# Recognition of a Methanoculleus PBS lyase by an antibody Fv

The target was a PBS lyase from Methanoculleus, or possibly one domain of it. Its site was a helical surface where a leucine, a tryptophan and several small residues lay among arginines and glutamates.

Target sequence: MPTIDEIDTMRDARDVDGLIRALADPDEFVRSQAALSLGTLADPRAEEPLARVKSEDPSASVREAAATAHRWVVGRLREIEATR

Starting Fv: VH: DVQLQESGPSLVKPSQTLSLTCSVTGDSVSLIDWSWIRKFPGNRLEYMGYVDHDGDTSYNPSLKSRISITRDTSKNQYYLDLNSVTTEDTATYYCANFNLEYWGQGTLVTVSA VL: DIVLTQSPATLSVTPGNSVSLSCRASQSVQRFLHWYQQKSHESPRLLIKFVSTSVSGIPSRFSGSGSGTDFTLSINSVETEDFGMYFCQQSMEINSTFGGGTKLEIK

Predicted complex (target, then binder):
């Protein structure tokens, strides 16, 4: 189970898959930090996981973090499509 | 390119509903979040709310039940309705995309008897 | 609501000199802090996203730094077209908020 320091390390290393796995952590603070970190990276792989967490996570603070992050990931997807 | 354009009345009487339209070109209203922001005299900016890609809304609590943001995906437009306005609602109103990178030109709405 | 306090309210500078603008948050916004420029009769223009990430088309003399609650926009070698209002904005919460602004004016 990652600590908050390990979440920050994953973000800095751009470990998107590690951060997506952290969205299932039993600790709501870890889930929230993972969601926000995915938002700053805005990697398209995070779109579906964040959409699910946004609607289904039992924690209101995690749902809000996921909604924030999801907005940025969707925006990145649109930028990629616009350049094709 | 994404372009946004506000339209609507420039003068509204107190107690009426302020209704504005944002017309979007170069992107689809149904795919991402679309926002309304206003700027009061004195340079204070207030984020008003957004409609998301599912059509769900989120509103600034200070506006409570007075605000409604809706969309018409067939026209590629989204709308602001602000009920029961007072002179304190006098501001320049902007529409913008999800990350506030693309803004409309702004439209000044004056609330006056 | 997360309150963003910008300082100074007004900053007078001679073109060619460098300046720093401060934004302080009432609670941590992590890296969800963005900077905008607004000139008279124009819409706001996004300069810097996520504290320090450059936006395409923005001159390299603009840079951002900070984290958590304490953030800085730096402008190296201010040019005459840089005068105007500067706002910070937090997007940590869905109910986003803006700072009160710093006016950058010619000395």
């Amino acid at each position: 189970m990652p600590t908050i320091d390990e979440i920050d390390t994953m973000r800095d290393a751009r470990d998107v898959d590690g951060l997506i796995r952290a969205l299932a952590d039993p600790d709501e603070f870890v889930r929230s930090q993972a969601a926000l970190s995915l938002g700053t990276l805005a990697d398209p792989r995070a779109e579906e996981p964040l959409a699910r967490v946004k609607s289904e996570d039992p924690s209101a603070s995690v749902r809000e973090a996921a909604a924030t992050a999801h907005r940025w990931v969707v925006g990145r997807l649109r930028e990629i499509e616009a350049t094709r | 390119d994404v372009q946004l354009q506000e339209s609507g009345p420039s003068l509204v009487k107190p107690s009426q509903t302020l209704s504005l339209t944002c017309s979007v070109t170069g992107d689809s209203v149904s795919l991402i979040d679309w926002s309304w922001i206003r700027k009061f005299p004195g340079n204070r900016l207030e984020y008003m709310g957004y409609v998301d890609h599912d059509g769900d809304t989120s509103y600034n609590p200070s506006l409570k039940s007075r605000i409604s943001i809706t969309r018409d995906t067939s026209k590629n437009q989204y709308y602001l309705d602000l009920n029961s306005v007072t002179t304190e609602d006098t501001a320049t109103y902007y529409c913008a995309n999800f990350n506030l990178e693309y803004w409309g030109q702004g439209t000044l709405v004056t609330v006056s008897a | 609501d997360i309150v963003l306090t910008q300082s100074p309210a007004t900053l007078s500078v001679t073109p060619g000199n460098s300046v720093s603008l401060s934004c302080r948050a009432s609670q941590s916004v992590q890296r969800f802090l963005h900077w905008y420029q607004q000139k008279s009769h124009e819409s706001p223009r996004l300069l810097i996203k996520f504290v320090s990430t450059s936006v395409s088309g923005i001159p390299s003399r603009f840079s951002g730094s900070g984290s958590g609650t304490d953030f800085t926009l730096s402008i190296n070698s201010v040019e005459t077209e840089d005068f105007g209002m500067y706002f910070c904005q937090q997007s940590m919460e869905i109910n986003s908020t803006f700072g009160g602004g710093t006016k950058l004016e010619i000395k």

All structures and effects on binding were computed, not measured. Binder residues carry H: or L: for the heavy or light chain, target residues have no prefix, and numbering is sequential along each chain.

Initially, the heavy chain met Arg71, Gly75 and Arg78, the light chain met Gln33, Leu36, Thr40, Glu64 and Thr68, and both touched Trp72. Each candidate was made from, and compared with, the best design so far, called the baseline.

## H:p.Ile32Met

Carrying H:p.Ile32Met, the binder was predicted to attach less firmly. In CDR-H1, isoleucine had rested against Arg78. The longer, unbranched methionine may have fitted less well, but the candidate could not be placed reliably.

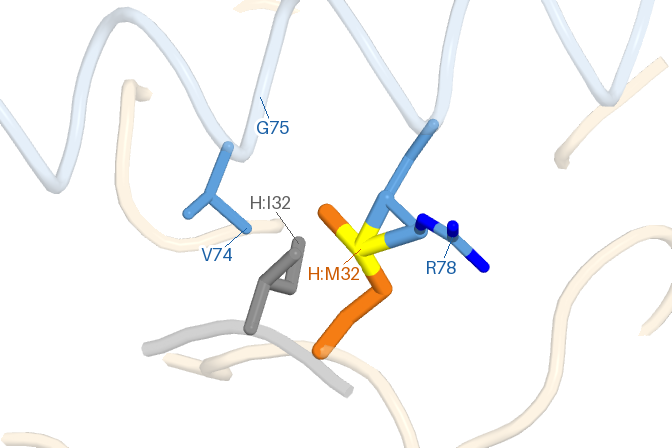
H:p.Ile32Met is shown with the old side chain in gray, the new in orange, and target residues Val74, Gly75 and Arg78 in blue. Each close-up shows one of several predicted models, with close polar atoms joined by dashes; the description keeps to bonds found in a majority of the models.

## L:p.Phe32Lys

In silico, L:p.Phe32Lys lowered affinity sharply. The CDR-L1 phenylalanine had covered Leu36, Thr40 and Thr68. No dependable pose emerged, though a flexible, charged side chain was presumably a poor substitute for a ring on this uncharged patch.

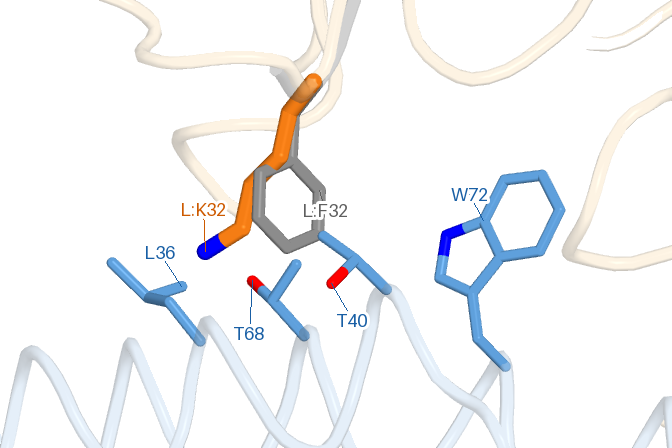
L:p.Phe32Lys is overlaid on the earlier pose beside Leu36, Thr40, Thr68 and Trp72.

## H:p.Ile32Val

For the H:p.Ile32Val candidate, the modelled interface bound about as well as before. Valine kept the contact with Arg78, suggesting that a shorter branched side chain sufficed. The baseline retained isoleucine.

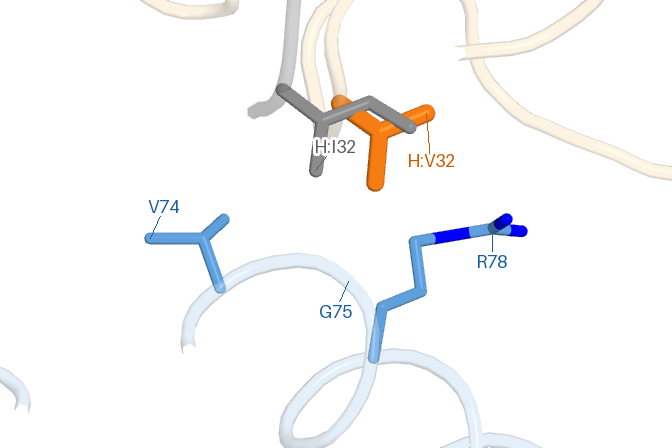
H:p.Ile32Val appears with Val74, Gly75 and Arg78.

## H:p.Asp52Ile and L:p.Ser91Arg

Predicted affinity for the candidate with H:p.Asp52Ile and L:p.Ser91Arg went down. H:Asp52 in CDR-H2 had made no consistent target contact, while L:Ser91 in CDR-L3 had only grazed Thr68 and Trp72. The new pose was uncertain, and the contacts did not explain the loss.

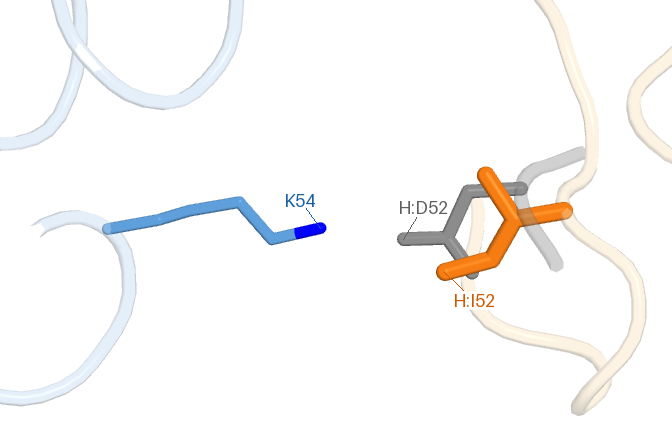
H:p.Asp52Ile is overlaid on the earlier pose with Lys54 drawn.

## H:p.Phe98Trp and L:p.Thr53Glu

The predicted effect of H:p.Phe98Trp with L:p.Thr53Glu was stronger binding. In CDR-H3, phenylalanine had lain against Arg71, Trp72 and Gly75. Tryptophan preserved a backbone hydrogen bond to Arg71 and spread over Trp72, Gly75 and Glu79. In CDR-L2, the new glutamate brushed Thr40, where threonine had made no lasting contact.

The broader indole may have covered the helix better, but neither mutation was tested alone. Both entered the baseline.

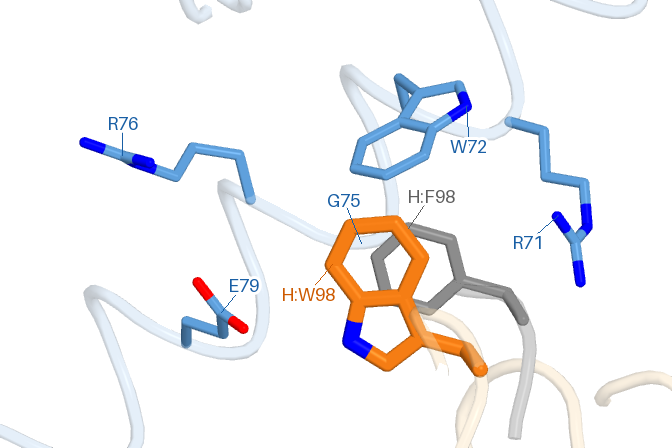
H:p.Phe98Trp is shown among Arg71, Trp72, Gly75, Arg76 and Glu79.

## H:p.Ile32Met and L:p.Met92Asn

Carrying H:p.Ile32Met and L:p.Met92Asn, the binder was expected to hold less firmly. H:Met32 still lay against Arg78, but in CDR-L3 the backbone hydrogen bond from L:Met92 to Thr68 gave way to a faint touch. Either mutation could have contributed, since H:p.Ile32Met alone had been unfavorable earlier.

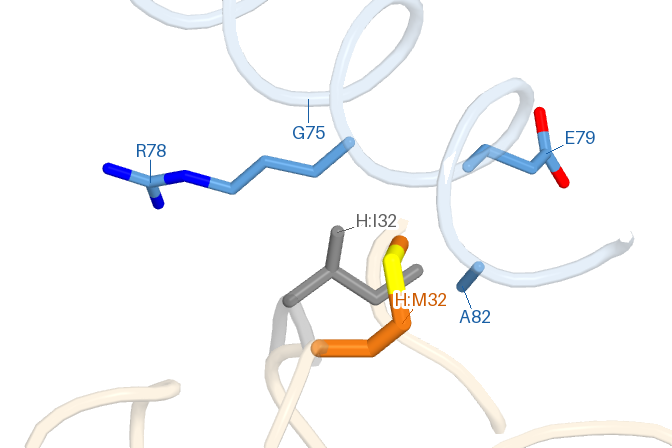
H:p.Ile32Met appears near Gly75, Arg78, Glu79 and Ala82, with the old binder overlaid on the new pose.

## L:p.Phe32Tyr

In silico, L:p.Phe32Tyr raised affinity greatly. Phenylalanine had by now been touching Leu36, Thr40, Thr68 and Trp72. Tyrosine kept these contacts, added Gly39, and formed hydrogen bonds to the backbone of Leu36 and Thr40.

The two side chains differ only by a hydroxyl, which probably anchored an already well-seated ring to polar groups of the target's main chain. This candidate became the baseline.

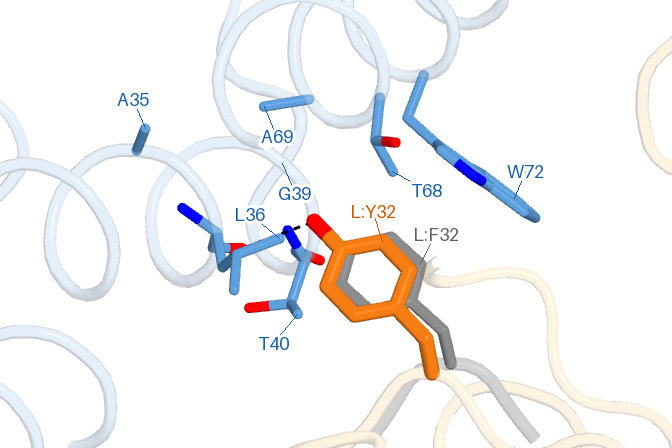
L:p.Phe32Tyr is shown with Leu36, Gly39, Thr40, Thr68 and Trp72.

## L:p.Gln30Trp

For L:p.Gln30Trp, the computed interface bound much as before. Like glutamine, this CDR-L1 tryptophan hydrogen-bonded to Gln33 and touched Leu36, and it added packing against Gln33 and Ser37. Elsewhere, CDR-H1 gained contacts with Glu81 and Ala82, but H:Ile32 left Arg78 and H:Asp33 lost its salt bridge to Arg71. Gains and losses apparently cancelled, and the mutation was not kept.

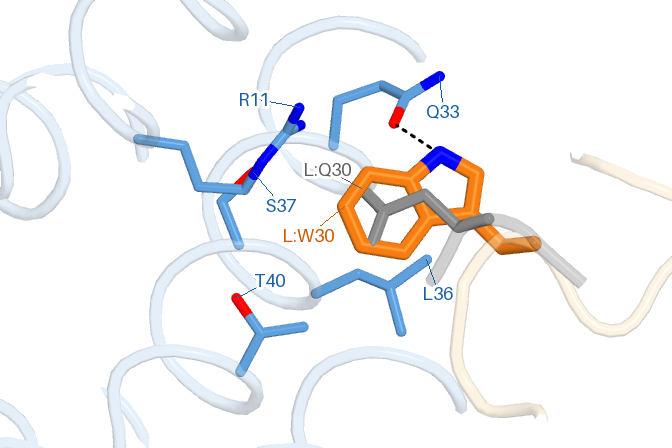
L:p.Gln30Trp appears beside Gln33, Leu36 and Ser37.

## H:p.Tyr50Phe and L:p.Ser91Lys

With H:p.Tyr50Phe and L:p.Ser91Lys, predicted affinity fell steeply. The CDR-H2 ring still met Arg71 without its hydroxyl, although H:Asp33 no longer packed against that arginine. Lysine pressed on Trp72, which serine had only skimmed. Burying a long cation may have been costly, consistent with the earlier arginine at this position, but neither substitution was isolated.

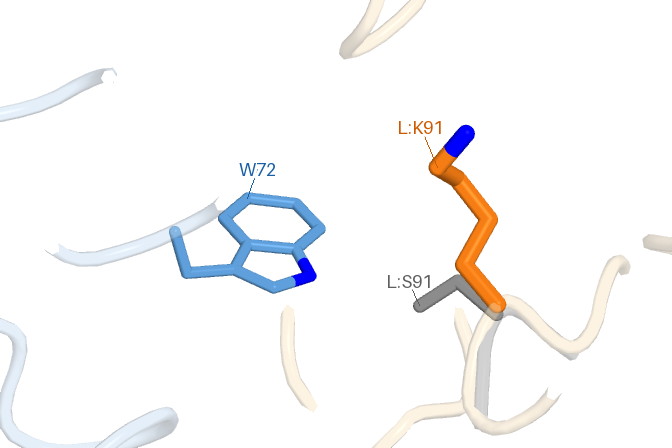
L:p.Ser91Lys is shown beside Trp72.

## L:p.Tyr32Glu

The expected effect of L:p.Tyr32Glu was much weaker binding. Tyrosine had supplied both backbone hydrogen bonds and a ring spanning Leu36, Thr68 and Trp72. Glutamate gave no trustworthy pose. Together with the lysine result, this suggested that neither charge could replace the ring.

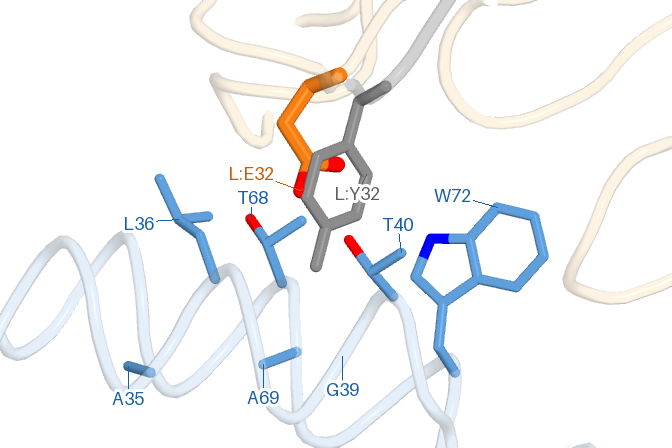
L:p.Tyr32Glu appears with Leu36, Gly39, Thr40, Thr68 and Trp72.

## L:p.Tyr32Val and L:p.Phe50Ile

Carrying L:p.Tyr32Val and L:p.Phe50Ile, the binder was predicted to attach far less firmly. Both rings, the latter in CDR-L2, had contacted Thr40 and Trp72, and without them the binding geometry was unresolved. Valine lacks tyrosine's reach and hydroxyl, a plausible cause, though isoleucine's share remained unknown.

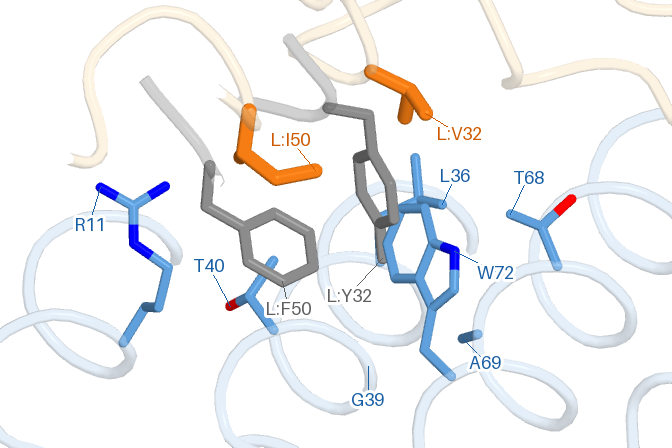
L:p.Tyr32Val and L:p.Phe50Ile are shown with Leu36, Thr40, Thr68 and Trp72.

## H:p.Ser28Tyr and H:p.Asp33Leu

In silico, the CDR-H1 mutations H:p.Ser28Tyr and H:p.Asp33Leu reduced affinity greatly. Tyrosine just reached Arg78, where serine had lacked a stable contact. Leucine stayed against Arg71 but could not reproduce aspartate's salt bridge, and packing was lost between H:Tyr50 and Arg71 and between L:Tyr32 and Gly39.

Gains elsewhere, including a salt bridge from L:Glu53 to Arg76, did not compensate. Depriving Arg71 of its countercharge was a likely, though unproven, explanation.

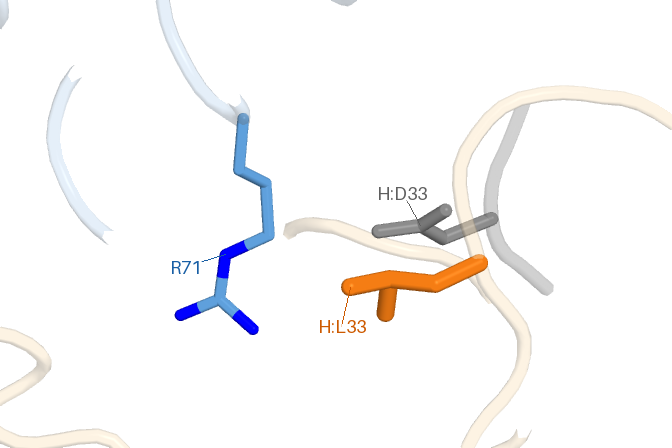
H:p.Asp33Leu appears beside Arg71.

## H:p.Glu101His

For H:p.Glu101His, the modelled interface bound with little difference. The CDR-H3 glutamate had sat near the similarly charged Glu79, whereas histidine made no persistent contact. That repulsion evidently cost little, and the baseline stood.

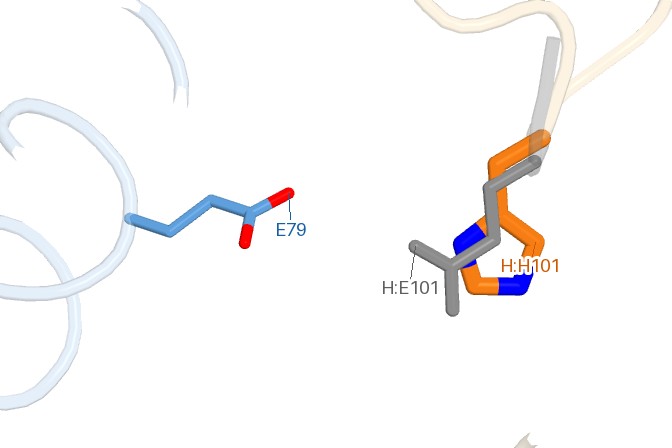
H:p.Glu101His is shown with Glu79.

## H:p.Asn99Gly

Predicted affinity for the H:p.Asn99Gly candidate dropped. Asparagine in CDR-H3 had leaned on Trp72, which glycine scarcely reached. Removing the side chain probably cost packing and may also have loosened the loop.

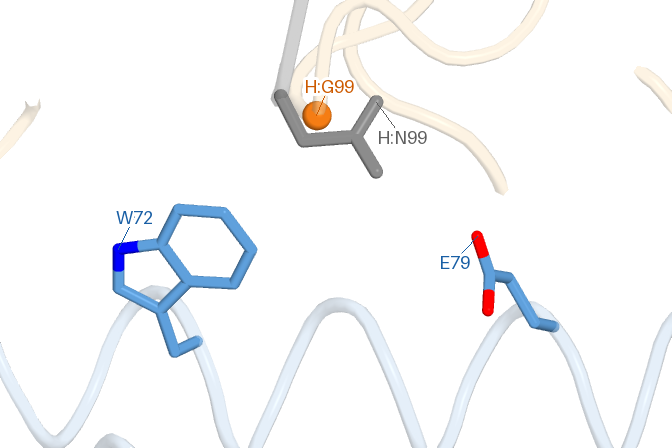
H:p.Asn99Gly appears with Trp72 and Glu79.

## L:p.Phe50Glu and L:p.Glu93Thr

With L:p.Phe50Glu and L:p.Glu93Thr, computed binding became neither appreciably stronger nor weaker. L:Glu50 exchanged packing against Thr40 and Trp72 for a hydrogen bond to Trp72 and a salt bridge to Arg76. In CDR-L3, threonine remained marginal, like the glutamate before it.

L:Lys49 also paired with Glu79 and H:Trp98 gained contacts, but L:Tyr32 lost its packing against Gly39 and Thr40. These changes seemed to balance, and neither mutation was retained.

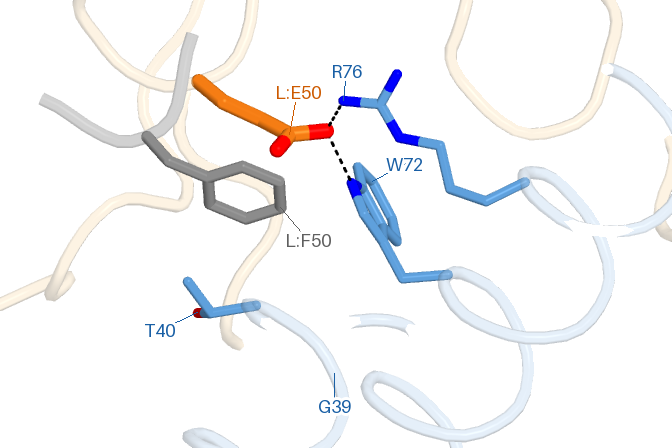
L:p.Phe50Glu is shown with Gly39, Thr40, Trp72 and Arg76.

## L:p.Phe50Leu

Carrying L:p.Phe50Leu, the binder was predicted to attach more firmly. Leucine touched Thr40 and Trp72 just as phenylalanine had, and the gains lay elsewhere. H:Tyr50 hydrogen-bonded to Arg71, H:Trp98 packed against it, and L:Glu53 formed a salt bridge with Arg76. The smaller hydrophobic side chain may have let neighboring loops settle without sacrificing its own contacts. The mutation was kept.

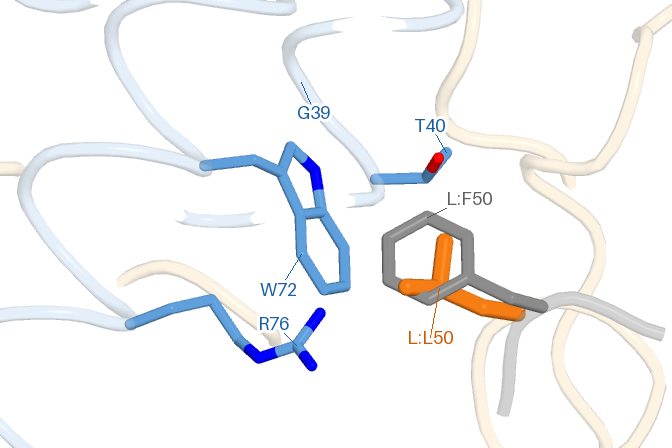
L:p.Phe50Leu appears with Gly39, Thr40, Trp72 and Arg76.

## The resulting design

The best design combined H:p.Phe98Trp, L:p.Phe32Tyr, L:p.Phe50Leu and L:p.Thr53Glu. Its interface was confidently modelled, and its predicted binding far exceeded that of the starting Fv.

Final Fv: VH: DVQLQESGPSLVKPSQTLSLTCSVTGDSVSLIDWSWIRKFPGNRLEYMGYVDHDGDTSYNPSLKSRISITRDTSKNQYYLDLNSVTTEDTATYYCANWNLEYWGQGTLVTVSA VL: DIVLTQSPATLSVTPGNSVSLSCRASQSVQRYLHWYQQKSHESPRLLIKLVSESVSGIPSRFSGSGSGTDFTLSINSVETEDFGMYFCQQSMEINSTFGGGTKLEIK

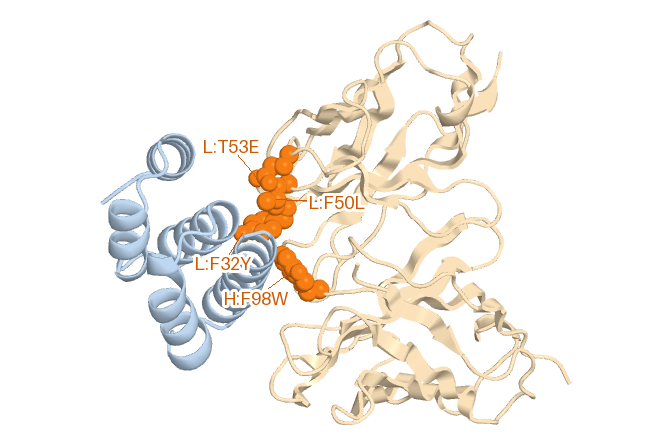
The final complex shows the target in pale blue and the binder in pale orange, with mutated side chains as orange spheres.

## What the target asked of a binder

The predictions most clearly favored L:Tyr32, with a ring to cover Leu36, Thr40, Thr68 and Trp72 and a hydroxyl to engage the target backbone. Around Trp72, they preferred a compact hydrophobic L:Leu50, a retained side chain at H:Asn99, and the broad H:Trp98 together with L:Glu53. The target's arginines were met by acids: H:Asp33 for Arg71, L:Glu53 for Arg76, and the untested H:Asp27 for Arg78, against which isoleucine or valine also fitted.

The predictions disfavored a charge in place of L:Tyr32, methionine for H:Ile32 and glycine for H:Asn99. Less certainly, because the mutations came in pairs, they argued against removing H:Asp33 or replacing L:Ser91 with a long cation. Extra contacts brought no predicted benefit when established ones were given up in exchange.